# A helical minibinder for a folate pathway kinase

The surface this binder covers is mostly one exposed helix, with a few strands and the chain's tail on one side and the end of another helix on the other. Small and hydrophobic side chains line the middle, and charged ones ring the edge. It belongs to 2-amino-4-hydroxy-6-hydroxymethyldihydropteridine diphosphokinase, an enzyme of folate synthesis, from an unclassified Nocardiopsis.

The target: MTVPNPISAVVGIGSNIRPERHVPAVYALLEQRFHVTASSPVYRSPAVGMPPGTGDFLNLAVELEWSGSLFELKGALESVEDLMGRRRSDTSAWVSRTVDLDILTAGDLSGSVGAFEVPHPDIEVFAHTAVPLTDLAGERIHPRLGVSYGEIAAGLDTSALVRIGALTEDGNG

The starting binder, 81 residues long: MPSEEEILREMRRNLEVTREFFREFGRLGHSPESVLVAIDKVSAALADPDEDPDEYFMRAVEDPEELEELRERVREYLRSQ

Every structure and outcome here is a computer prediction, with nothing measured at the bench. Each step makes one or more changes to the current lead, the best design so far.

## The third helix and the charged rim

The first step puts leucine in place of the binder's Met58, a third-helix residue that grazes the target's Gly85. Predicted affinity holds steady, and the starting design remains the lead. Leucine only brushes Gly85 and Arg86, so either side chain seems to have little to do.

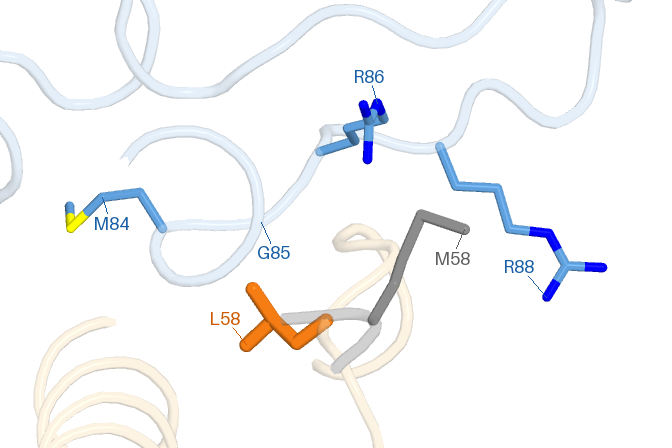
Leucine in place of Met58 near target Met84, Gly85 and Arg86, with the old side chain gray, the new one orange and target residues blue. Throughout, dashed lines are the polar contacts of just the one model drawn; only those that persist from model to model count as bonds in the text.

Next come arginine in place of Glu4, alanine in place of Asp40 and glutamate in place of Met58. Glu4, on the first helix, forms a salt bridge with the target's Arg44 and rests on Val162 and Ile164. Asp40, on the second, pairs with target Arg18 and hydrogen-bonds to His22. Predicted affinity decreases sharply, and no reliable binding position emerges. Removing acidic partners from target arginines is a plausible cause, though no single change can be blamed.

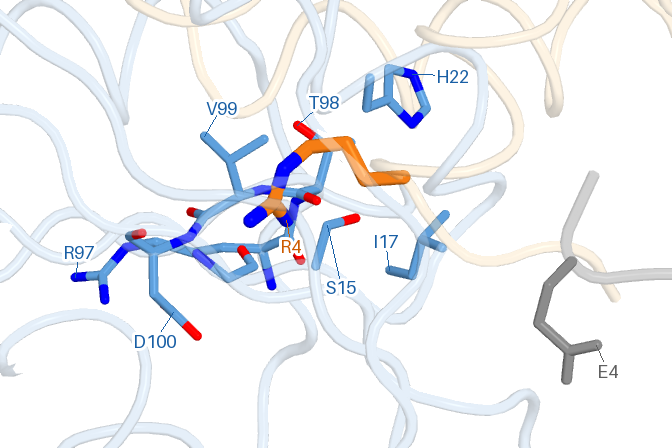
Arginine in place of Glu4, with the variant overlaid on the lead's pose and target Ile17, His22 and Arg97 among the residues drawn.

Another step tries valine in place of Leu8, arginine in place of Glu10 and serine in place of Phe57. Leu8 lies against the target's Ile164 and Gly165, Glu10 sits beside the like-charged Glu20, and Phe57 skims Arg86. Predicted affinity is about the same, so none is kept. Arg10 makes a salt bridge with Glu20, and Ser57 gains a backbone hydrogen bond to Arg86 and contact with Trp94, but the shorter Val8 loses Ile164. Gains and losses may cancel.

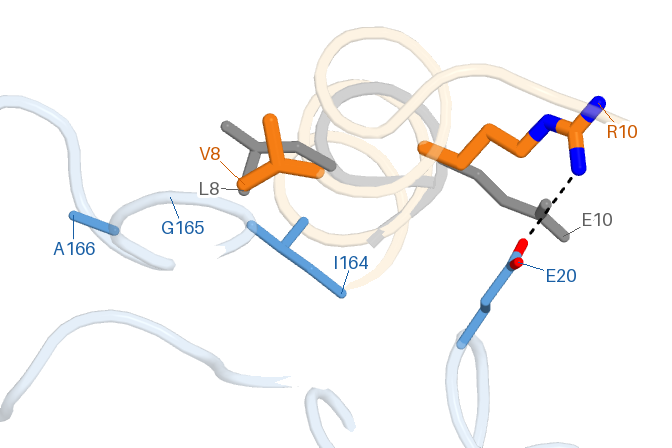
Valine in place of Leu8 and arginine in place of Glu10, with target Glu20, Ile164 and Gly165.

Then come leucine in place of Arg19, glutamine in place of Glu33 and phenylalanine in place of Tyr56. Arg19 pairs with the target's Glu31, Glu33 pairs with Arg33 and touches Leu83, and Tyr56 nestles among Ile17, Arg18, Arg87 and Thr98. There is a large decrease in predicted affinity, with no dependable pose. The lost salt bridges may be responsible, but the tyrosine's hydroxyl disappears along with them.

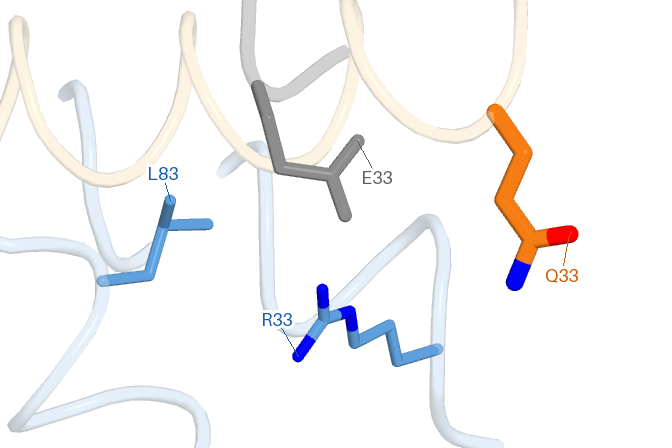
Glutamine in place of Glu33 near target Arg33 and Leu83, with the variant overlaid on the lead's pose.

## Along the first two helices

Isoleucine goes in place of Thr18, a first-helix residue resting on the target's Ala28. Predicted affinity increases, making this the current lead. Ile18 covers Ala25 as well as Ala28, and the binder's Leu36 and Val37 now meet target Leu83. Alanines leave room on a helix surface and offer no side-chain hydrogen bonds, so a larger, fully nonpolar partner probably fits better.

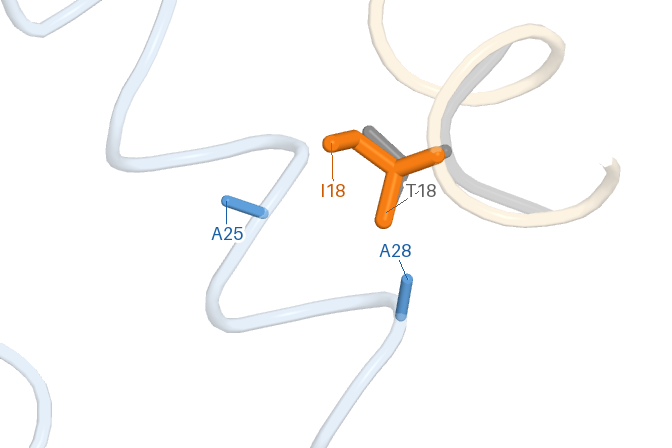
Isoleucine in place of Thr18, with target Ala25 and Ala28.

On the binder's second helix, alanine goes in place of Val42, which has no consistent contact with the target. Predicted affinity hardly moves, and valine stays. Alanine makes no steady contact either, as expected for a position outside the interface.

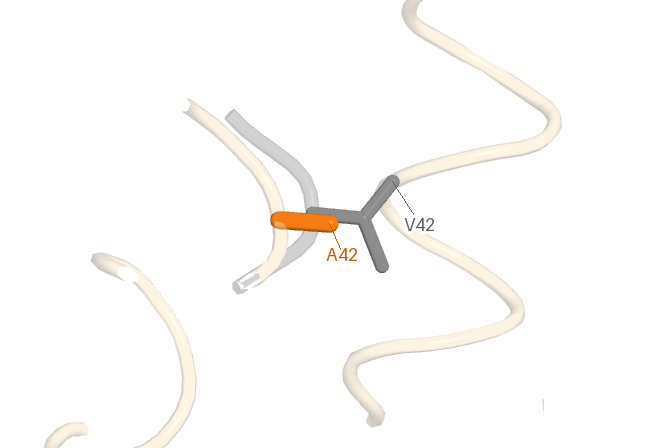
Alanine in place of the binder's Val42, with no target residue near enough to draw.

The following step combines aspartate in place of Glu4, leucine in place of Glu10 and leucine in place of Met58. Glu4 still pairs with target Arg44, Glu10 lies against Glu20, and Met58 has no stable contact. Predicted affinity increases, and all three changes enter the lead. Asp4 keeps the salt bridge and Ile164 but gives up Val162. Leu10 stays against Glu20, while Leu58 finds no steady partner. Removing an acid from beside Glu20 could help, although this step cannot divide the credit.

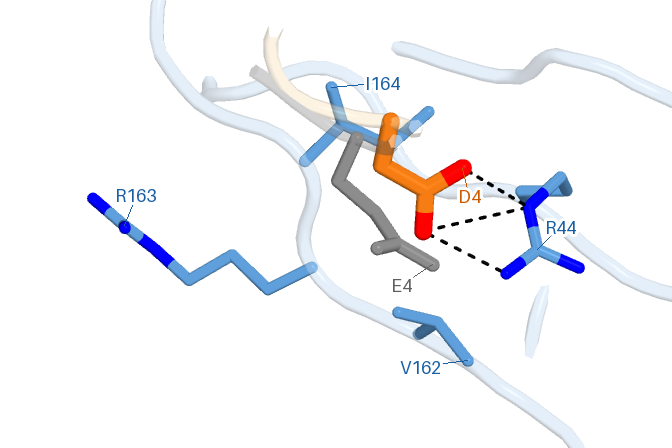
Aspartate in place of Glu4, with target Arg44, Val162 and Ile164.

Now phenylalanine goes in place of Leu10, lysine in place of Met11 and valine in place of Tyr77. Leu10 touches the target's Glu20, and Tyr77, on the fourth helix, grazes Arg21. Met11 reaches into a pocket formed by target Glu20, Val23, Pro24, Val42, Leu58 and Leu167. Predicted affinity decreases steeply, and the binder has no convincing placement. Burying lysine's charge in that mostly oily pocket is the likeliest explanation, though the other changes may contribute.

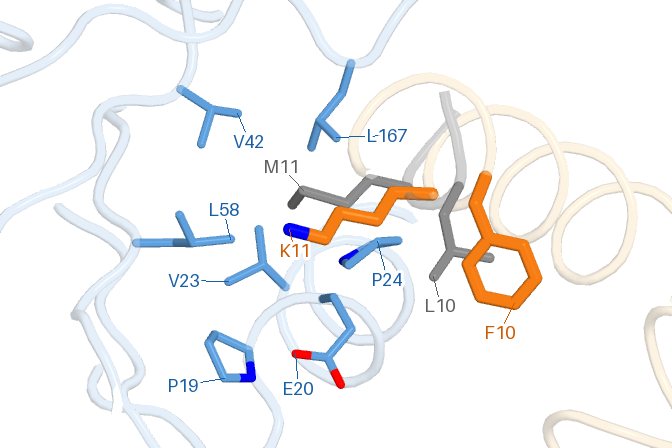
Lysine in place of Met11 and phenylalanine in place of Leu10, with target Glu20, Val23, Pro24, Val42, Leu58 and Leu167.

## Around the target's Leu29 and Leu83

Glutamine goes in place of the binder's Leu36, which sits against both of these leucines. Predicted affinity decreases by a wide margin. Gln36 holds no steady contact, the binder shifts, and Met11 loses target Leu167 in another part of the interface. A polar amide apparently cannot replace this hydrophobic anchor.

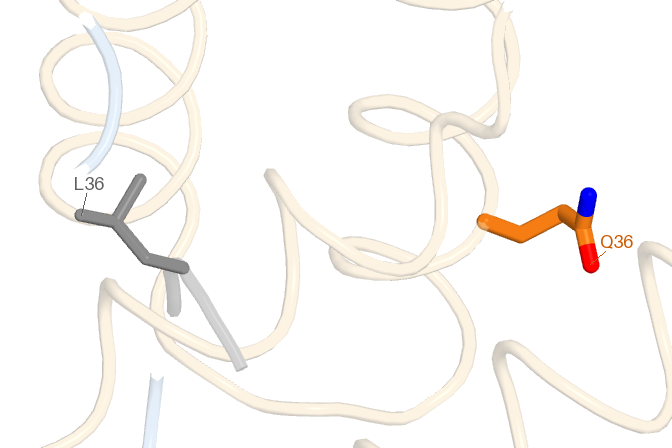
Glutamine in place of Leu36, with the earlier binder overlaid on the variant's pose and no target residue near enough to draw.

Next door, isoleucine is tried in place of Val37, now only brushing target Leu83. Predicted affinity is essentially unchanged, and the lead keeps valine. Isoleucine sits more fully against Leu83, but the extra contact brings no evident benefit.

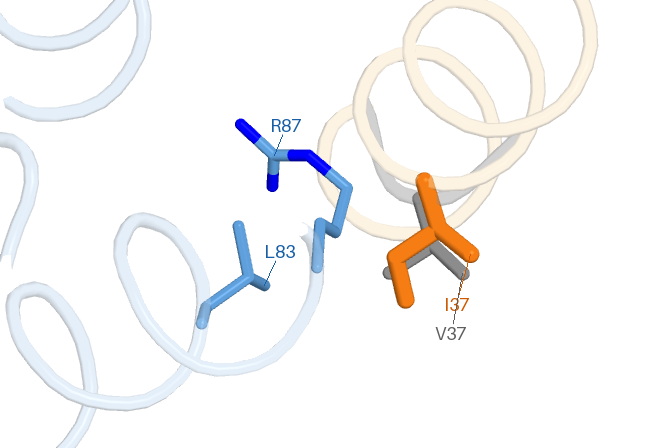
Isoleucine in place of Val37, with target Leu83 and Arg87.

## The first helix from end to end

With methionine in place of Leu10, the neighbor of the target's Glu20, predicted affinity stays level. Methionine makes the same contact, suggesting that either uncharged side chain will do. Leucine is retained.

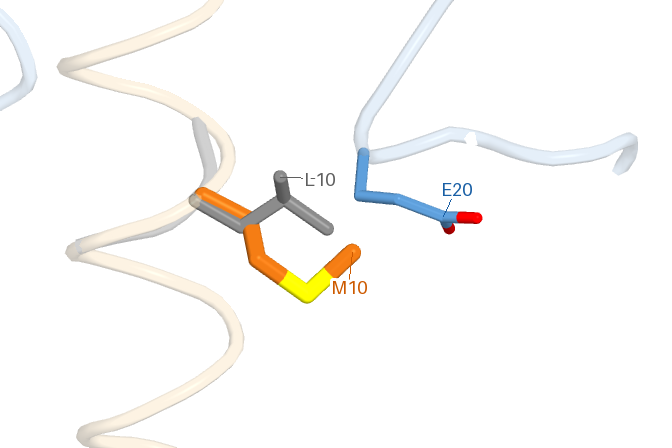
Methionine in place of Leu10, with target Glu20.

Leucine then goes in place of Phe22, whose ring lies across the target's Ala28, Leu29 and Gln32. The decrease in predicted affinity is large. Leu22 reaches Ala28 and Gln32 but misses Leu29. The binder's Asp40 and Ser43 also lose the polar bonds they have by now formed with target Arg21. The broad ring may help seat both of the first two helices.

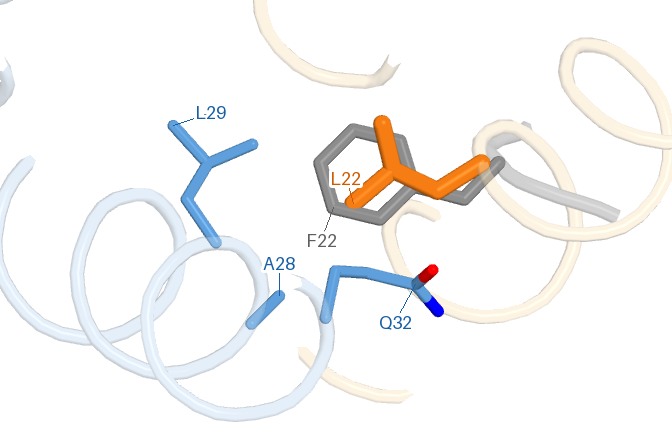
Leucine in place of Phe22, with target Ala28, Leu29 and Gln32.

Alanine goes in place of Asn14, which touches the target's Pro24 and hydrogen-bonds to the backbone of Glu20. Predicted affinity increases, and Ala14 joins the lead. It keeps Pro24 and gives up the hydrogen bond. Elsewhere, the binder's Asp52 and Asp54 form salt bridges with target Arg18, while Leu10 loses Glu20, Met11 loses Leu167 and Phe22 loses Leu29. A small, helix-favoring residue may let the binder settle differently, which could outweigh those losses.

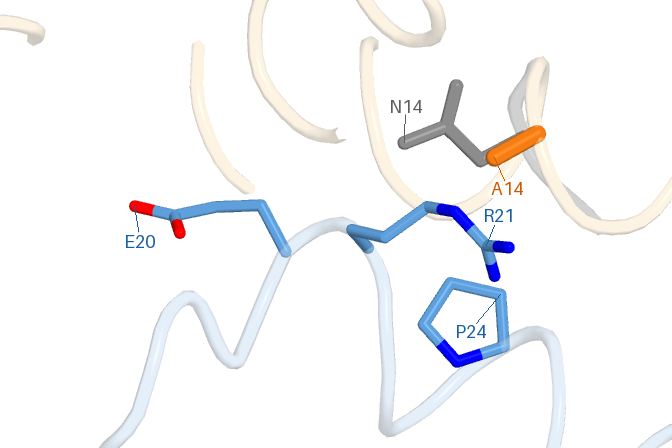
Alanine in place of Asn14, with target Glu20, Arg21 and Pro24.

Tyrosine goes in place of Asp4, the partner of the target's Arg44 and neighbor of Ile164. Predicted affinity shows no clear change, so aspartate stays. The ring lies against Arg44, Val162 and Ile164, and this packing seems to make up for the salt bridge.

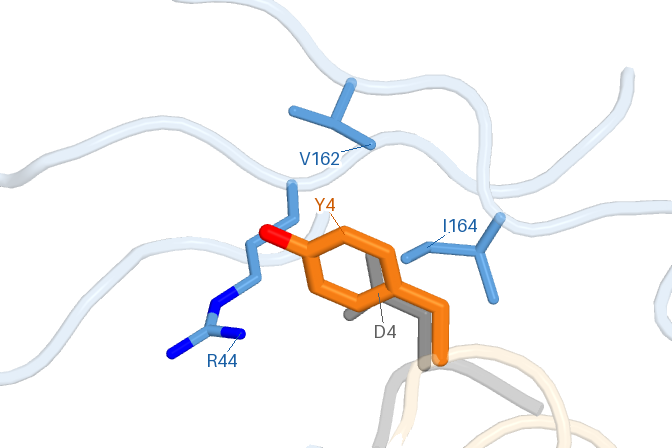
Tyrosine in place of Asp4, with target Arg44, Val162 and Ile164.

## Around the target's Arg21 and Arg33

One step brings tyrosine in place of Phe22, glycine in place of Asp40 and tyrosine in place of Phe57. Phe22 covers target Ala28 and Gln32, Asp40 pairs with Arg21, and Phe57 now leans on that arginine too. Predicted affinity decreases greatly. Tyr22 keeps the same partners, but Gly40 has none, Tyr57 moves to Met84, and the binder's Asp54 loses its bridge to Arg18. A weaker hold on the arginines, or a helix loosened by glycine, could explain it.

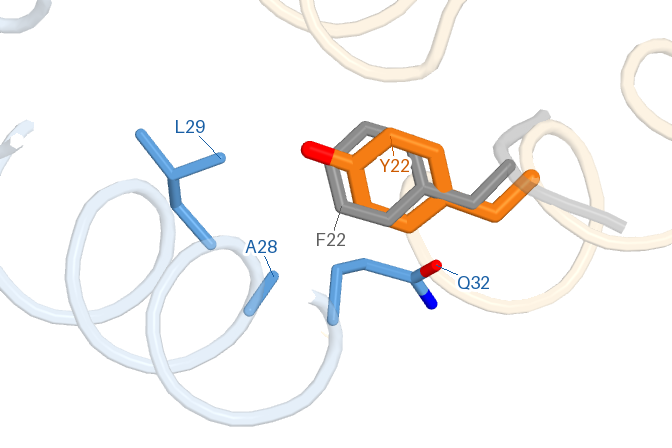
Tyrosine in place of Phe22, with target Ala28, Leu29 and Gln32.

Another tries glutamine in place of Glu33, lysine in place of Asp40 and tryptophan in place of Leu58. Glu33 pairs with target Arg33 and touches Leu29 and Leu83, Asp40 pairs with Arg21, and Leu58 has come to rest on Glu20 and Arg21. Predicted affinity decreases, and the lead stands. Gln33 keeps only Leu83, Lys40 just grazes the like-charged Arg21, and Trp58 has the same neighbors as leucine. The broken salt bridges are the likely cost, though neither is tested alone.

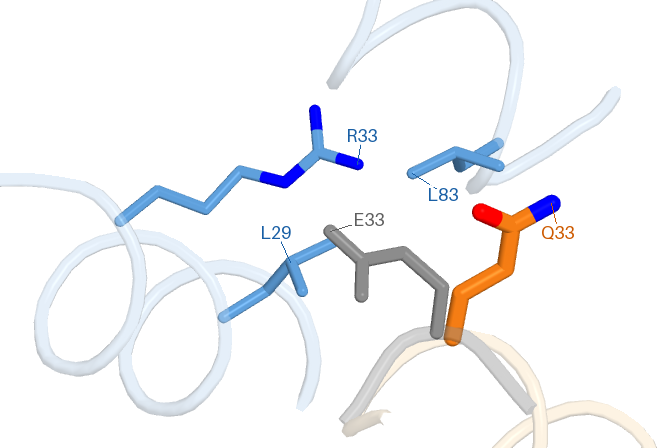
Glutamine in place of Glu33, with target Leu29, Arg33 and Leu83.

## What this surface asks of a binder

The best design carries Asp4, Leu10, Ala14, Ile18 and Leu58. Its modelled interface is confident, and its predicted affinity is far above that of the start.

The final binder: MPSDEEILRLMRRALEVIREFFREFGRLGHSPESVLVAIDKVSAALADPDEDPDEYFLRAVEDPEELEELRERVREYLRSQ

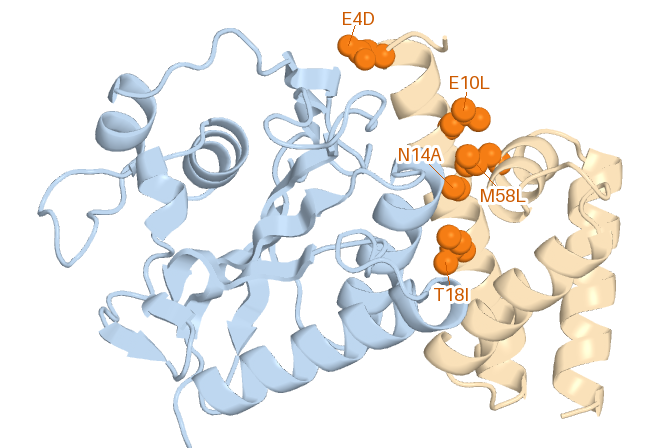
The final complex, with the target pale blue, the binder pale orange and side chains that differ from the start as orange spheres.

The predictions favor a nonpolar center. The clearest evidence comes from single changes: alanine at binder position 14 against the target's Pro24, isoleucine at 18 over Ala25 and Ala28, phenylalanine at 22 across Ala28 and Gln32, and leucine at 36 on Leu29. Met11 fills the pocket by the target's Val42 and Leu58, although it is only tested alongside other changes.

Around that center, the predictions favor opposite charges: the binder's Glu33 with target Arg33, Asp40 with Arg21, Asp52 and Asp54 with Arg18, and Arg19 with Glu31. This evidence comes from contacts and combined changes, so the worth of each pair is uncertain. Binder positions 4, 10, 37 and 42 allow some variety.

The changes to avoid, by these predictions, are a polar residue at 36, a smaller side chain at 22 and, more tentatively, a charge at 11 or the loss of the acids at 33 and 40.